Engineer: What are we starting from, and how does it sit?

The target is the competence protein ComK from Bacillaceae: MLLKNYFINENTILLTGIHGHHGQLQTLVIETGKTFRVNNTAEQILNNSLKKMGTTLRGALDHAKANLGNMNMCPIKMNSQVGLYLFPSKSPKRPDCVWFSLIHVKGAKGLGKNKTKVLLSHGHSIIVDCTIASFKTKLHRAFKLRKMIAENEHCPITFYLEPKSDKIIRESEQKDLNMLNDDQKDISSGQNEN

The binder is a nanobody, numbered sequentially along its chain: QVQLVESGGGSVQAGGSLRLSCAASGSTSSVFSYGWFRQAPGKEREGVAALSPEVDLTYYADSVKGRFTVSLDNAKNTVYLQMNSLKPEDTALYYCAAVDAVPTHPLRPDYYAYWGQGTQVTVSA

Predicted starting complex, target first:
């Protein structure tokens, strides 16, 4: 049904704006096994989720810019312990902006013009108004943020202590970037990355 | 390849009802979303209703909300458009469309890859 509150978690695949029955702006949330409609904007959901992690959306954006440099449409860290990073398909001010969870992006294929088909966990797909080149840039930024934060947080031993969930994306970073080059090729995924 | 065949069009008086059907065949296991579109003479094709059943997404144009209902019979691979309280301005050629992903703009025709040939609906005053 319609949720009043939603908190982003490791099962969250994406968030995107939709309009409700009375024209109100809501958010469609796709999880690995469920779909929700939430009576908050995507920005409100992001901010509320980040508040539970001790920061705000503004704080997460400032943190991303400190690592990546000044830019628009930055990716954000939600929870590095479970590999939870999100990035936008376009300006977050647009209601059709899709926020993707990095761990759940499995591939992308350009459809010509300004459209990209994004392949997601559990067989989900979404088409966004974004060129494949622009999508690859945003995906690369998210991978780079994850890599830099992992190095900065000094968690190099976690895979020695246990083969834990942060290893669920343990694929070559270089191959992730290369797999976004062709319209004909799907991105093999599951990537931890660099 | 997906083929779409519409049926159920016809003539009806204002206030009446019609149910359109769209039978999907071919590689239908790859279809994620269906849309109903319409085009009146001299006008551009416009979205009427859309359905992405596996992610529980339905959408309606403002002009048809509360009057039209889109549904899918998975067993028959058939999409329906139930049209109630029909008005003369609903007169148009109605098209079924499909695509293998969730469209971020479900009522825009340029998101859809497969199209039927259309079925005529005429509503007399």
């Amino acid at each position: 049904m319609l949720l009043k509150n939603y908190f982003i978690n490791e099962n969250t695949i994406l968030l995107t704006g939709i309009h409700g029955h009375h024209g109100q702006l809501q958010t469609l949330v796709i999880e690995t096994g469920k779909t929700f409609r939430v009576n908050n904007t995507a920005e409100q959901i992001l901010n509320n989720s980040l508040k539970k992690m001790g920061t705000t959306l503004r704080g997460a954006l400032d943190h991303a810019k400190a690592n990546l440099g000044n830019m628009n449409m930055c990716p954000i860290k939600m929870n590095s312990q479970v590999g939870l990073y999100l990035f936008p398909s376009k300006s977050p001010k647009r209601p059709d902006c899709v926020w993707f969870s990095l761990i759940h992006v499995k591939g992308a294929k350009g459809l010509g013009k300004n459209k990209t088909k994004v392949l997601l966990s559990h067989g989900h797909s979404i088409i966004v108004d974004c060129t494949i080149a622009s999508f690859k840039t945003k995906l690369h930024r998210a991978f780079k943020l994850r890599k830099m934060i992992a190095e900065n947080e000094h968690c190099p031993i976690t895979f020695y202590l246990e083969p834990k969930s942060d290893k669920i994306i343990r694929e070559s970073e270089q191959k992730d970037l290369n797999m976004l080059n062709d319209d004909q090729k799907d991105i093999s995924s599951g990537q931890n990355e660099n | 390849q997906v083929q779409l065949v519409e049926s159920g069009g016809g003539s009806v008086q204002a206030g009446g009802s019609l149910r359109l059907s769209c039978a999907a065949s071919g590689s239908t296991s790859s279809v994620f979303s269906y849309g109903w579109f319409r085009q009146a003479p001299g006008k551009e094709r416009e979205g009427v209703a859309a359905l992405s059943p596996e992610v529980d997404l339905t959408y309606y144009a403002d002009s048809v909300k509360g009057r039209f209902t889109v549904s899918l019979d998975n067993a028959k691979n058939t999409v329906y458009l139930q049209m109630n309280s029909l008005k003369p301005e609903d007169t148009a050629l109605y098209y079924c469309a499909a695509v293998d992903a969730v469209p971020t703009h479900p009522l825009r025709p340029d998101y859809y890859a497969y199209w039927g040939q259309g079925t005529q609906v005429t509503v007399s005053a």

Analyst: Its CDR3 lies along the target's S125 to V128 strand, with V102 and T104 forming backbone hydrogen bonds. Around them, binder D100, R108 and D110 form salt bridges with target K117, D129 and K115, respectively. In CDR2, V55 rests against target I30 and T35. All the structures and binding changes here are computed, with none measured.

Engineer: What do D100Q and D110E do together in CDR3?

Analyst: Predicted binding is weaker, and the variant has no reliable pose. Glutamine removes the charge that paired with target K117, while glutamate lengthens the side chain that met K115. Either could be responsible.

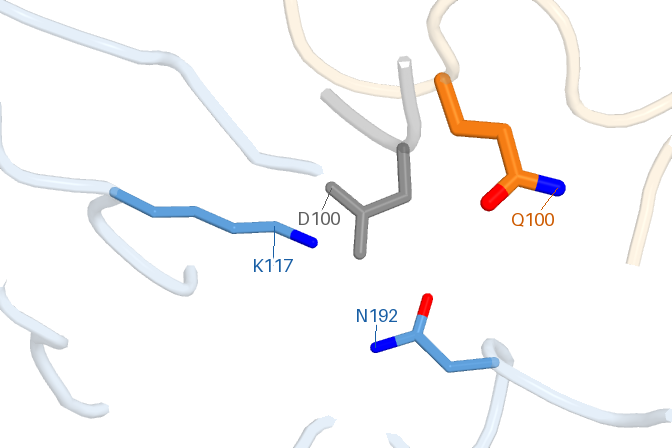
D100Q is shown with target K117 and N192, with the old side chain gray, the new one orange and target residues blue. The close-ups each come from a single predicted structure, whose polar contacts are dashed; only those that persist from model to model count as bonds in the text.

Engineer: And D100F alone?

Analyst: It also ranks worse, with its placement uncertain. Phenylalanine cannot form the salt bridge to target K117, which suggests that the charge matters.

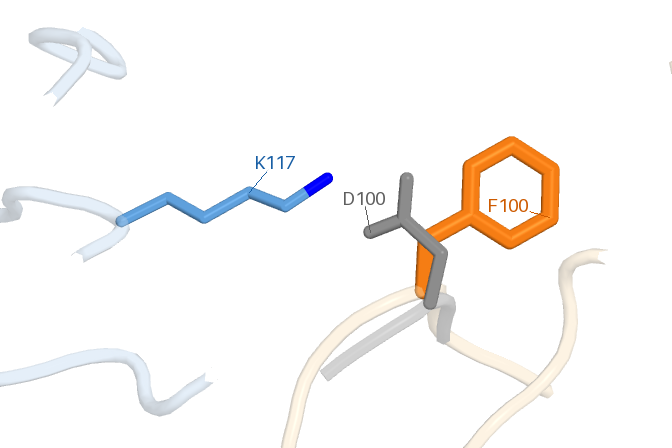
D100F is shown beside target K117.

Engineer: What about V102A, further along the loop?

Analyst: That is predicted to weaken binding, leaving no dependable pose. Alanine could still make the backbone bonds to target S125 and I127, so the likely cost is valine's hydrophobic contact with I126.

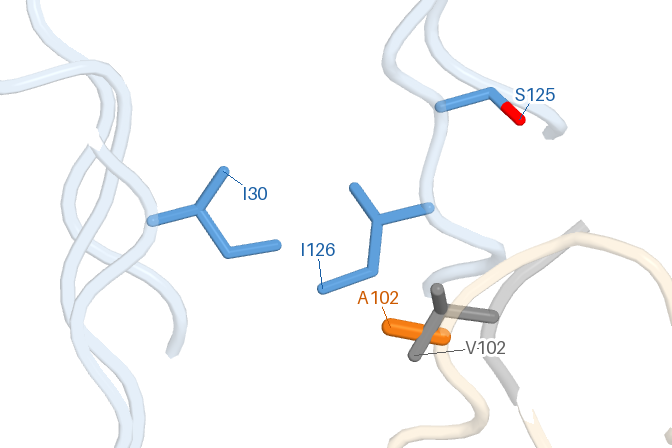
V102A is shown with target I30, S125 and I126.

Engineer: How do T104V and H105R fare?

Analyst: They are predicted to strengthen binding, and this variant becomes the working design. Valine gives up threonine's extra hydrogen bond to target I127 but keeps the backbone pairing, nestling against V98, I126 and I127. Arginine turns histidine's hydrogen bond with target D96 into a salt bridge, though binder R108 loses its bridge to D129. Both substitutions suit their surroundings, and their effects cannot be separated here.

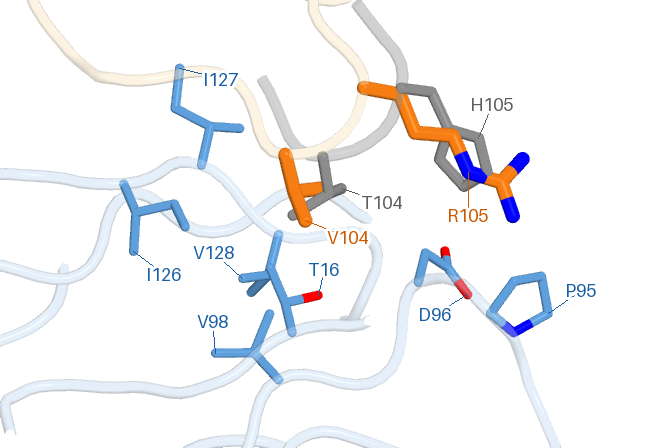
T104V and H105R are shown with target D96, V98, I126, I127 and V128.

Engineer: Suppose we add V55I in CDR2 and Y111W in CDR3.

Analyst: Predicted binding is much weaker, with no trustworthy pose. Binder V55 lay against target I30, while Y111 lay against K115 and I127 and hydrogen-bonded to D129. Both replacements are larger, so crowding is possible at either site.

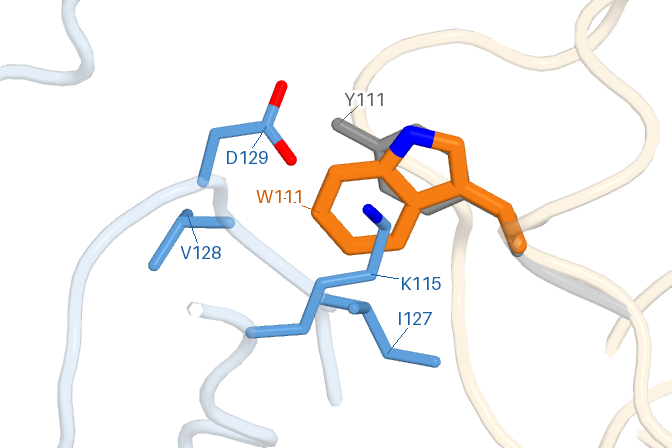
Y111W is shown with target K115, I127, V128 and D129.

Engineer: What does D100A do?

Analyst: It is predicted to destabilize the complex severely, and the pose becomes uncertain. Alanine cannot keep the salt bridge with target K117. Small, polar and aromatic replacements have all removed that charge, pointing to a need for an acid here.

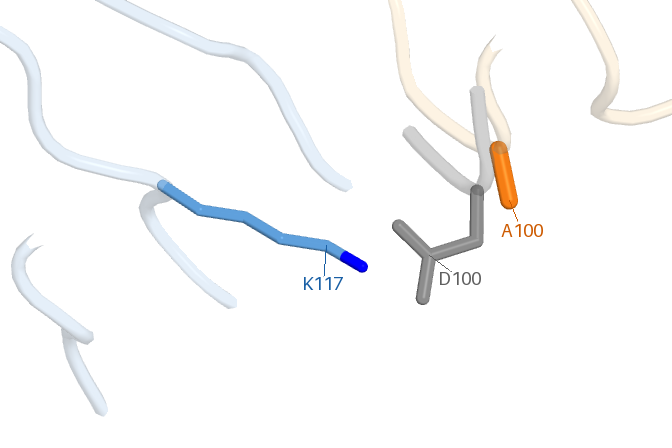
D100A is shown beside target K117.

Engineer: And E54A with L57N, in CDR2?

Analyst: This variant ranks better, so both are carried forward. Alanine gives up glutamate's hydrogen bond to target H124 and only grazes it. Leucine merely brushed target L28 and R37, whereas asparagine hydrogen-bonds to R37. A polar partner plausibly suits that arginine, though either substitution could supply the gain.

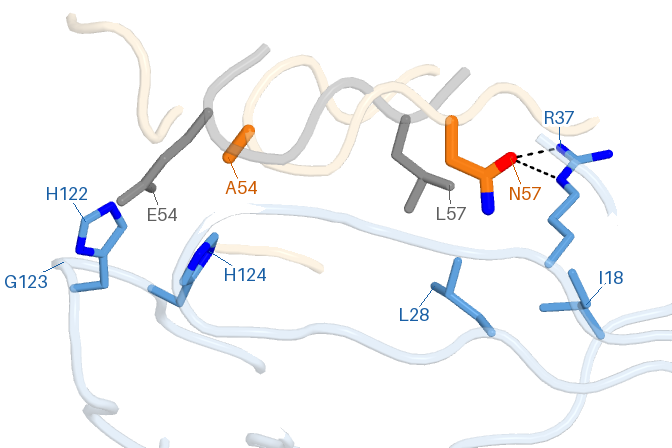
L57N and E54A are shown with target L28, R37 and H124.

Engineer: What happens with A101Y and P103R?

Analyst: The pair is computed to be strongly unfavorable, with no settled pose. Binder A101 sat against target S125 and I127, where tyrosine may not fit. P103 hardly reached I127, but its rigidity may help shape CDR3.

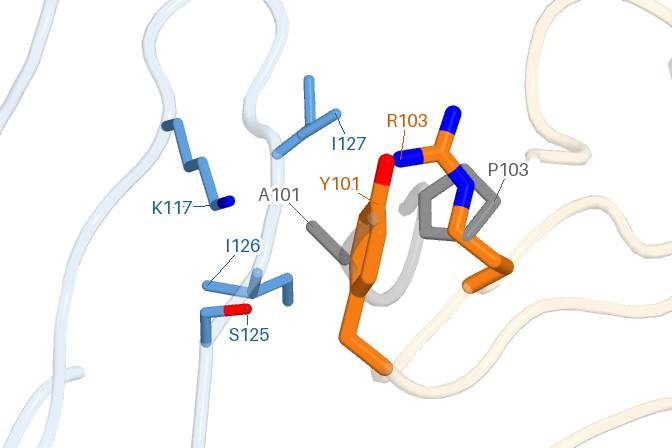
A101Y and P103R are shown with target K117, S125, I126 and I127.

Engineer: How about Y59L in CDR2 with V104P?

Analyst: They rank far worse, and the binder cannot be placed reliably. Y59 only skimmed target I18 and L28, whereas V104 paired with the I127 backbone. Proline lacks a backbone hydrogen to donate, making it the likelier cause.

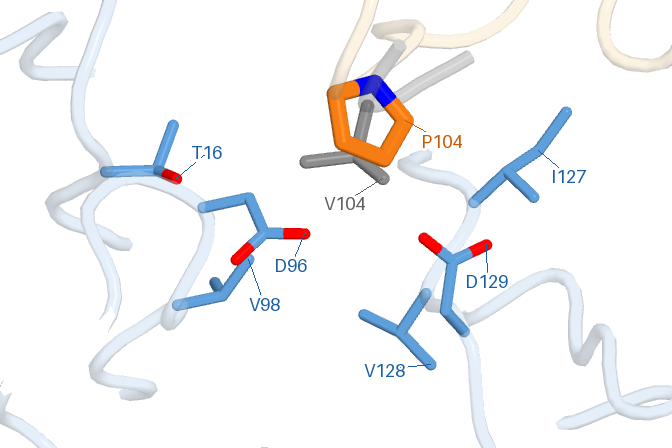
V104P is shown with target D96, I127, V128 and D129.

Engineer: What does S52Y do in CDR2?

Analyst: Predicted binding is stronger, and it joins the working design. Serine had no consistent target contact, and tyrosine only grazes I18. However, binder F32 and V55 now meet target L28, and V55 gains F36 while losing I30. V104 also loses contact with target D96. The benefit may be indirect, through repositioned loops.

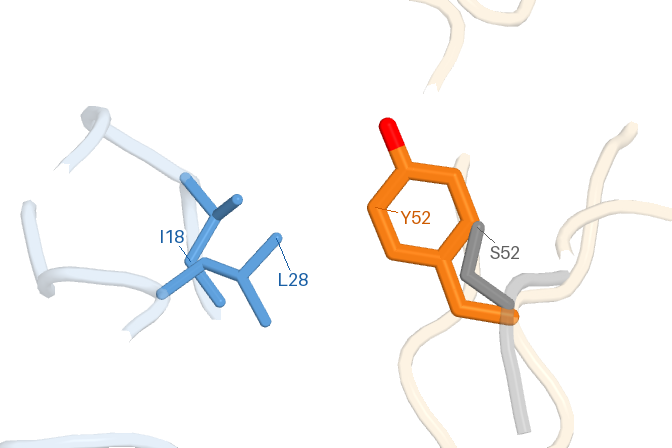
S52Y is shown with target I18 and L28.

Engineer: And F32Y in CDR1 with Y52D?

Analyst: They are predicted to weaken binding greatly, leaving the pose unresolved. One adds a hydroxyl to the ring touching target L28, and the other puts a charge near I18. Either could suit this hydrophobic surface poorly.

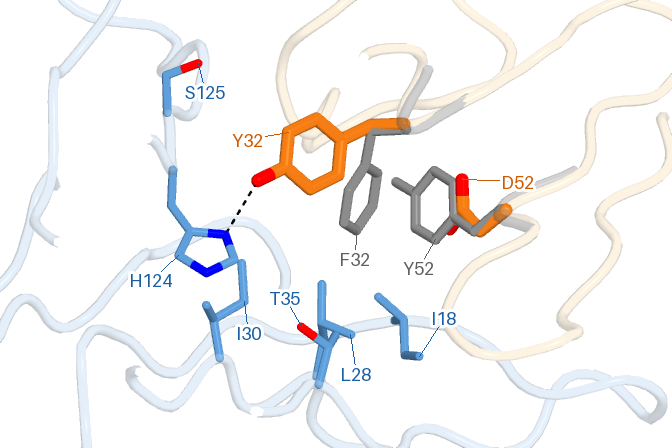
F32Y and Y52D are shown with target I18, L28, I30 and T35.

Engineer: What about Y52E with Y111F?

Analyst: This variant ranks much worse and has no convincing pose. Glutamate again replaces the ring near target I18 with an acid, while phenylalanine removes the hydroxyl that bonded to D129. This pair alone cannot tell us which matters.

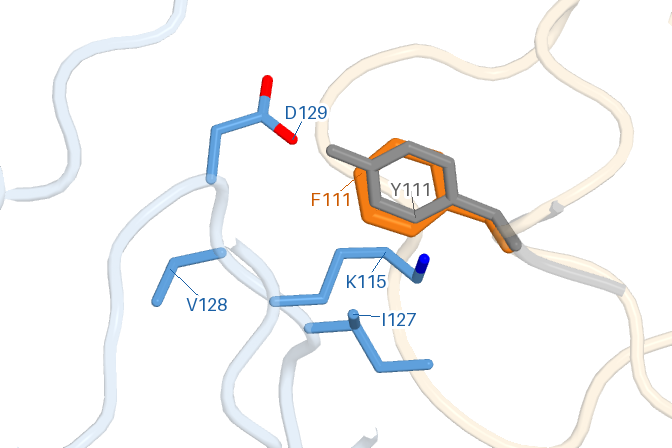
Y111F is shown with target K115, I127, V128 and D129.

Engineer: How do A101D and Y111D compare?

Analyst: They are predicted to destabilize the complex sharply, and no clear pose emerges. Both original side chains touched target I127. Charges may be costly against that hydrophobic residue, and aspartate at 111 could also repel target D129.

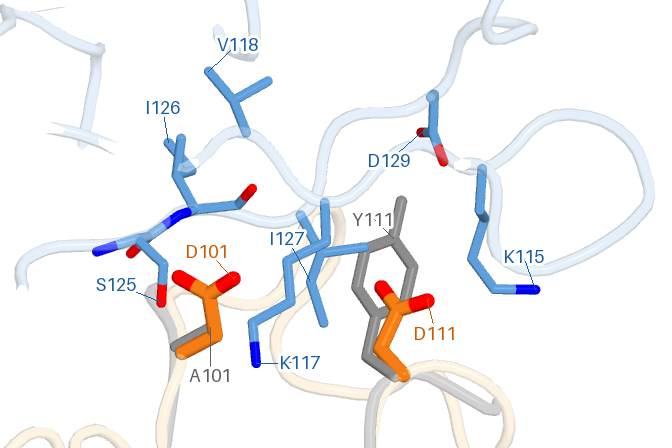
A101D and Y111D are shown with target K115, K117, I127 and D129.

Engineer: And Y111F with A113E in CDR3?

Analyst: That combination is computed to be favorable and becomes the working design. Phenylalanine loses the hydrogen bond but lies against target K115, I127 and D129. Alanine had no lasting contact, while glutamate just reaches target K117, perhaps adding some attraction. Binder V102 also gains contact with target L28. The hydroxyl at 111 appears dispensable, which casts suspicion on Y52E in the earlier pair.

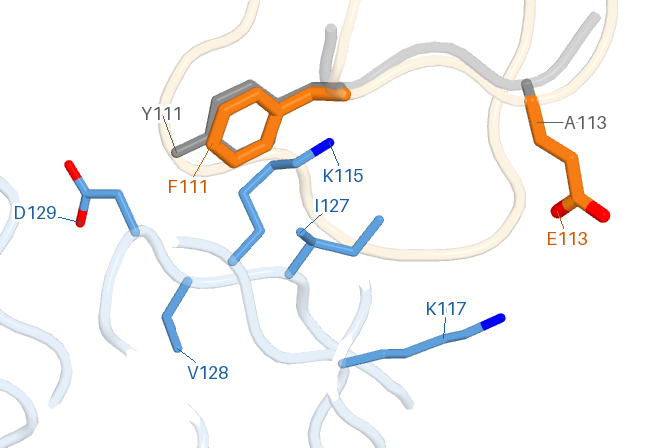
Y111F and A113E are shown with target K115, K117, I127 and D129.

Engineer: What comes of F32L and A101R?

Analyst: Predicted binding is far weaker, with no reliable placement. Leucine removes the ring against target L28. Arginine brings bulk and positive charge to alanine's spot along S125 to I127, near K117. Position 101 may need to stay small, although it has never changed alone.

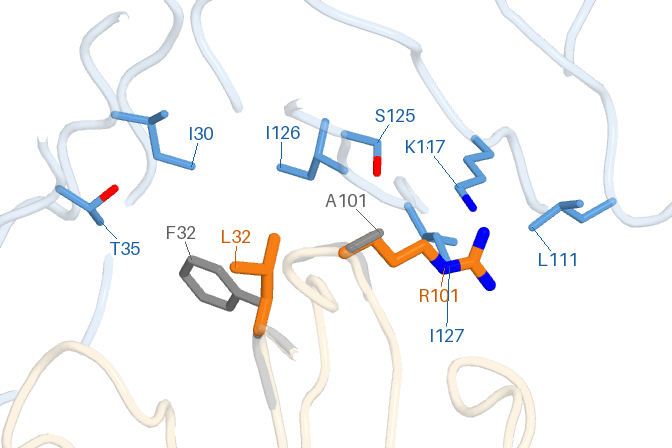
A101R and F32L are shown with target I30, K117, S125 and I127.

Engineer: What about F32W with V104T?

Analyst: They rank about the same, so neither is kept. Tryptophan extends the target L28 contact to I30 and T35. Threonine regains its extra hydrogen bond to I127 but makes less nonpolar contact, and binder V102 loses target L28. Gains and losses may cancel.

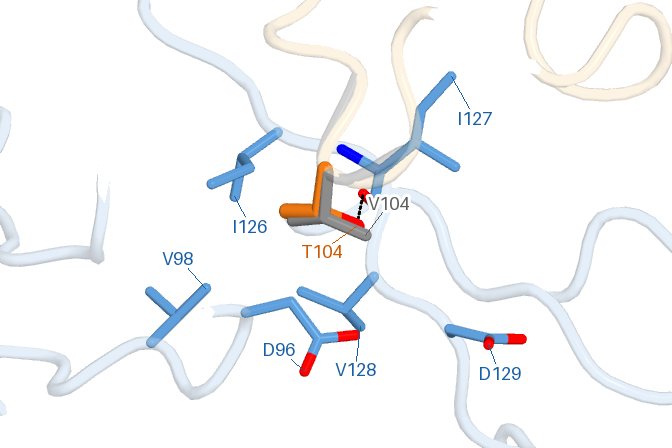
V104T is shown with target I126, I127, V128 and D129.

Engineer: And V55Y with F111A?

Analyst: The pair is predicted to weaken binding drastically, with no credible pose. Binder V55 fitted among target L28, T35, F36 and R37, where tyrosine may be too large. Alanine strips away the ring covering K115 and I127.

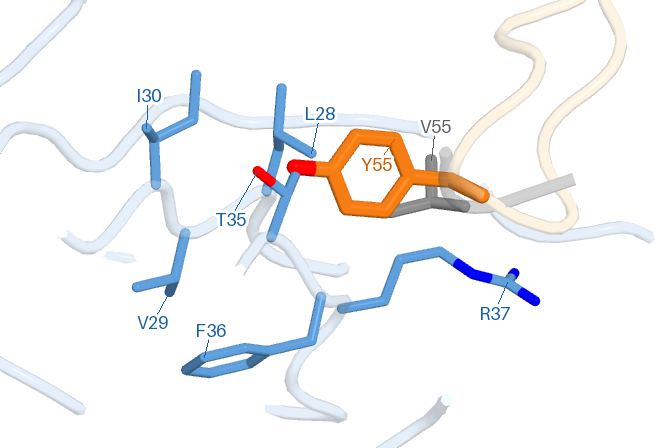
V55Y is shown with target L28, T35, F36 and R37.

Engineer: Which design comes out best overall?

Analyst: The one carrying S52Y, E54A, L57N, T104V, H105R, Y111F and A113E. It ranks far better than the start, and its interface is predicted with confidence.

Its sequence is: QVQLVESGGGSVQAGGSLRLSCAASGSTSSVFSYGWFRQAPGKEREGVAALYPAVDNTYYADSVKGRFTVSLDNAKNTVYLQMNSLKPEDTALYYCAAVDAVPVRPLRPDFYEYWGQGTQVTVSA

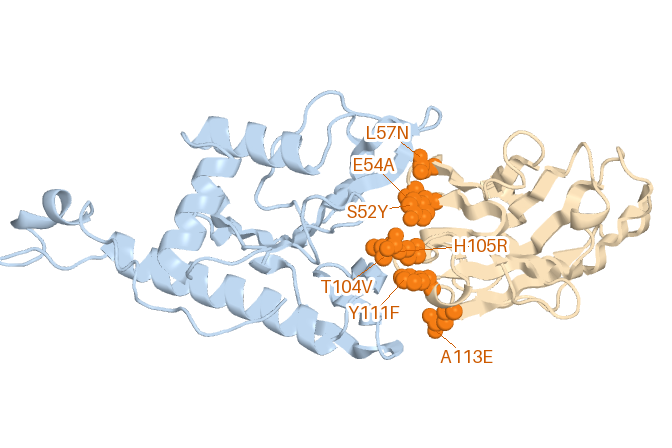
The final complex is shown with the target pale blue, the binder pale orange and side chains that differ from the start as orange spheres.

Engineer: So what does this target want from a binder?

Analyst: The predictions favor a CDR3 that pairs backbone to backbone with target S125 and I127. That stretch suits a small residue at binder 101, valine at 102, and valine or possibly threonine at 104. Around it, they favor acids at 100 and 110 for target K117 and K115, and a phenyl ring at 111 over I127. Arginine at 105 bridges target D96 and D129, despite nearby K90 and R94.

On the neighboring patch, they favor phenylalanine or possibly tryptophan at binder 32 and compact valine at 55 against target L28. Tyrosine at 52 seems to help indirectly, and asparagine at 57 bonds to target R37 and the H19 backbone.

The predictions argue most directly against losing the charge at 100 or shrinking 102. From paired substitutions, and so less certainly, they also discourage proline at 104, acids at 52, extra bulk at 55, bulk or charge at 101, and removing the ring at 111.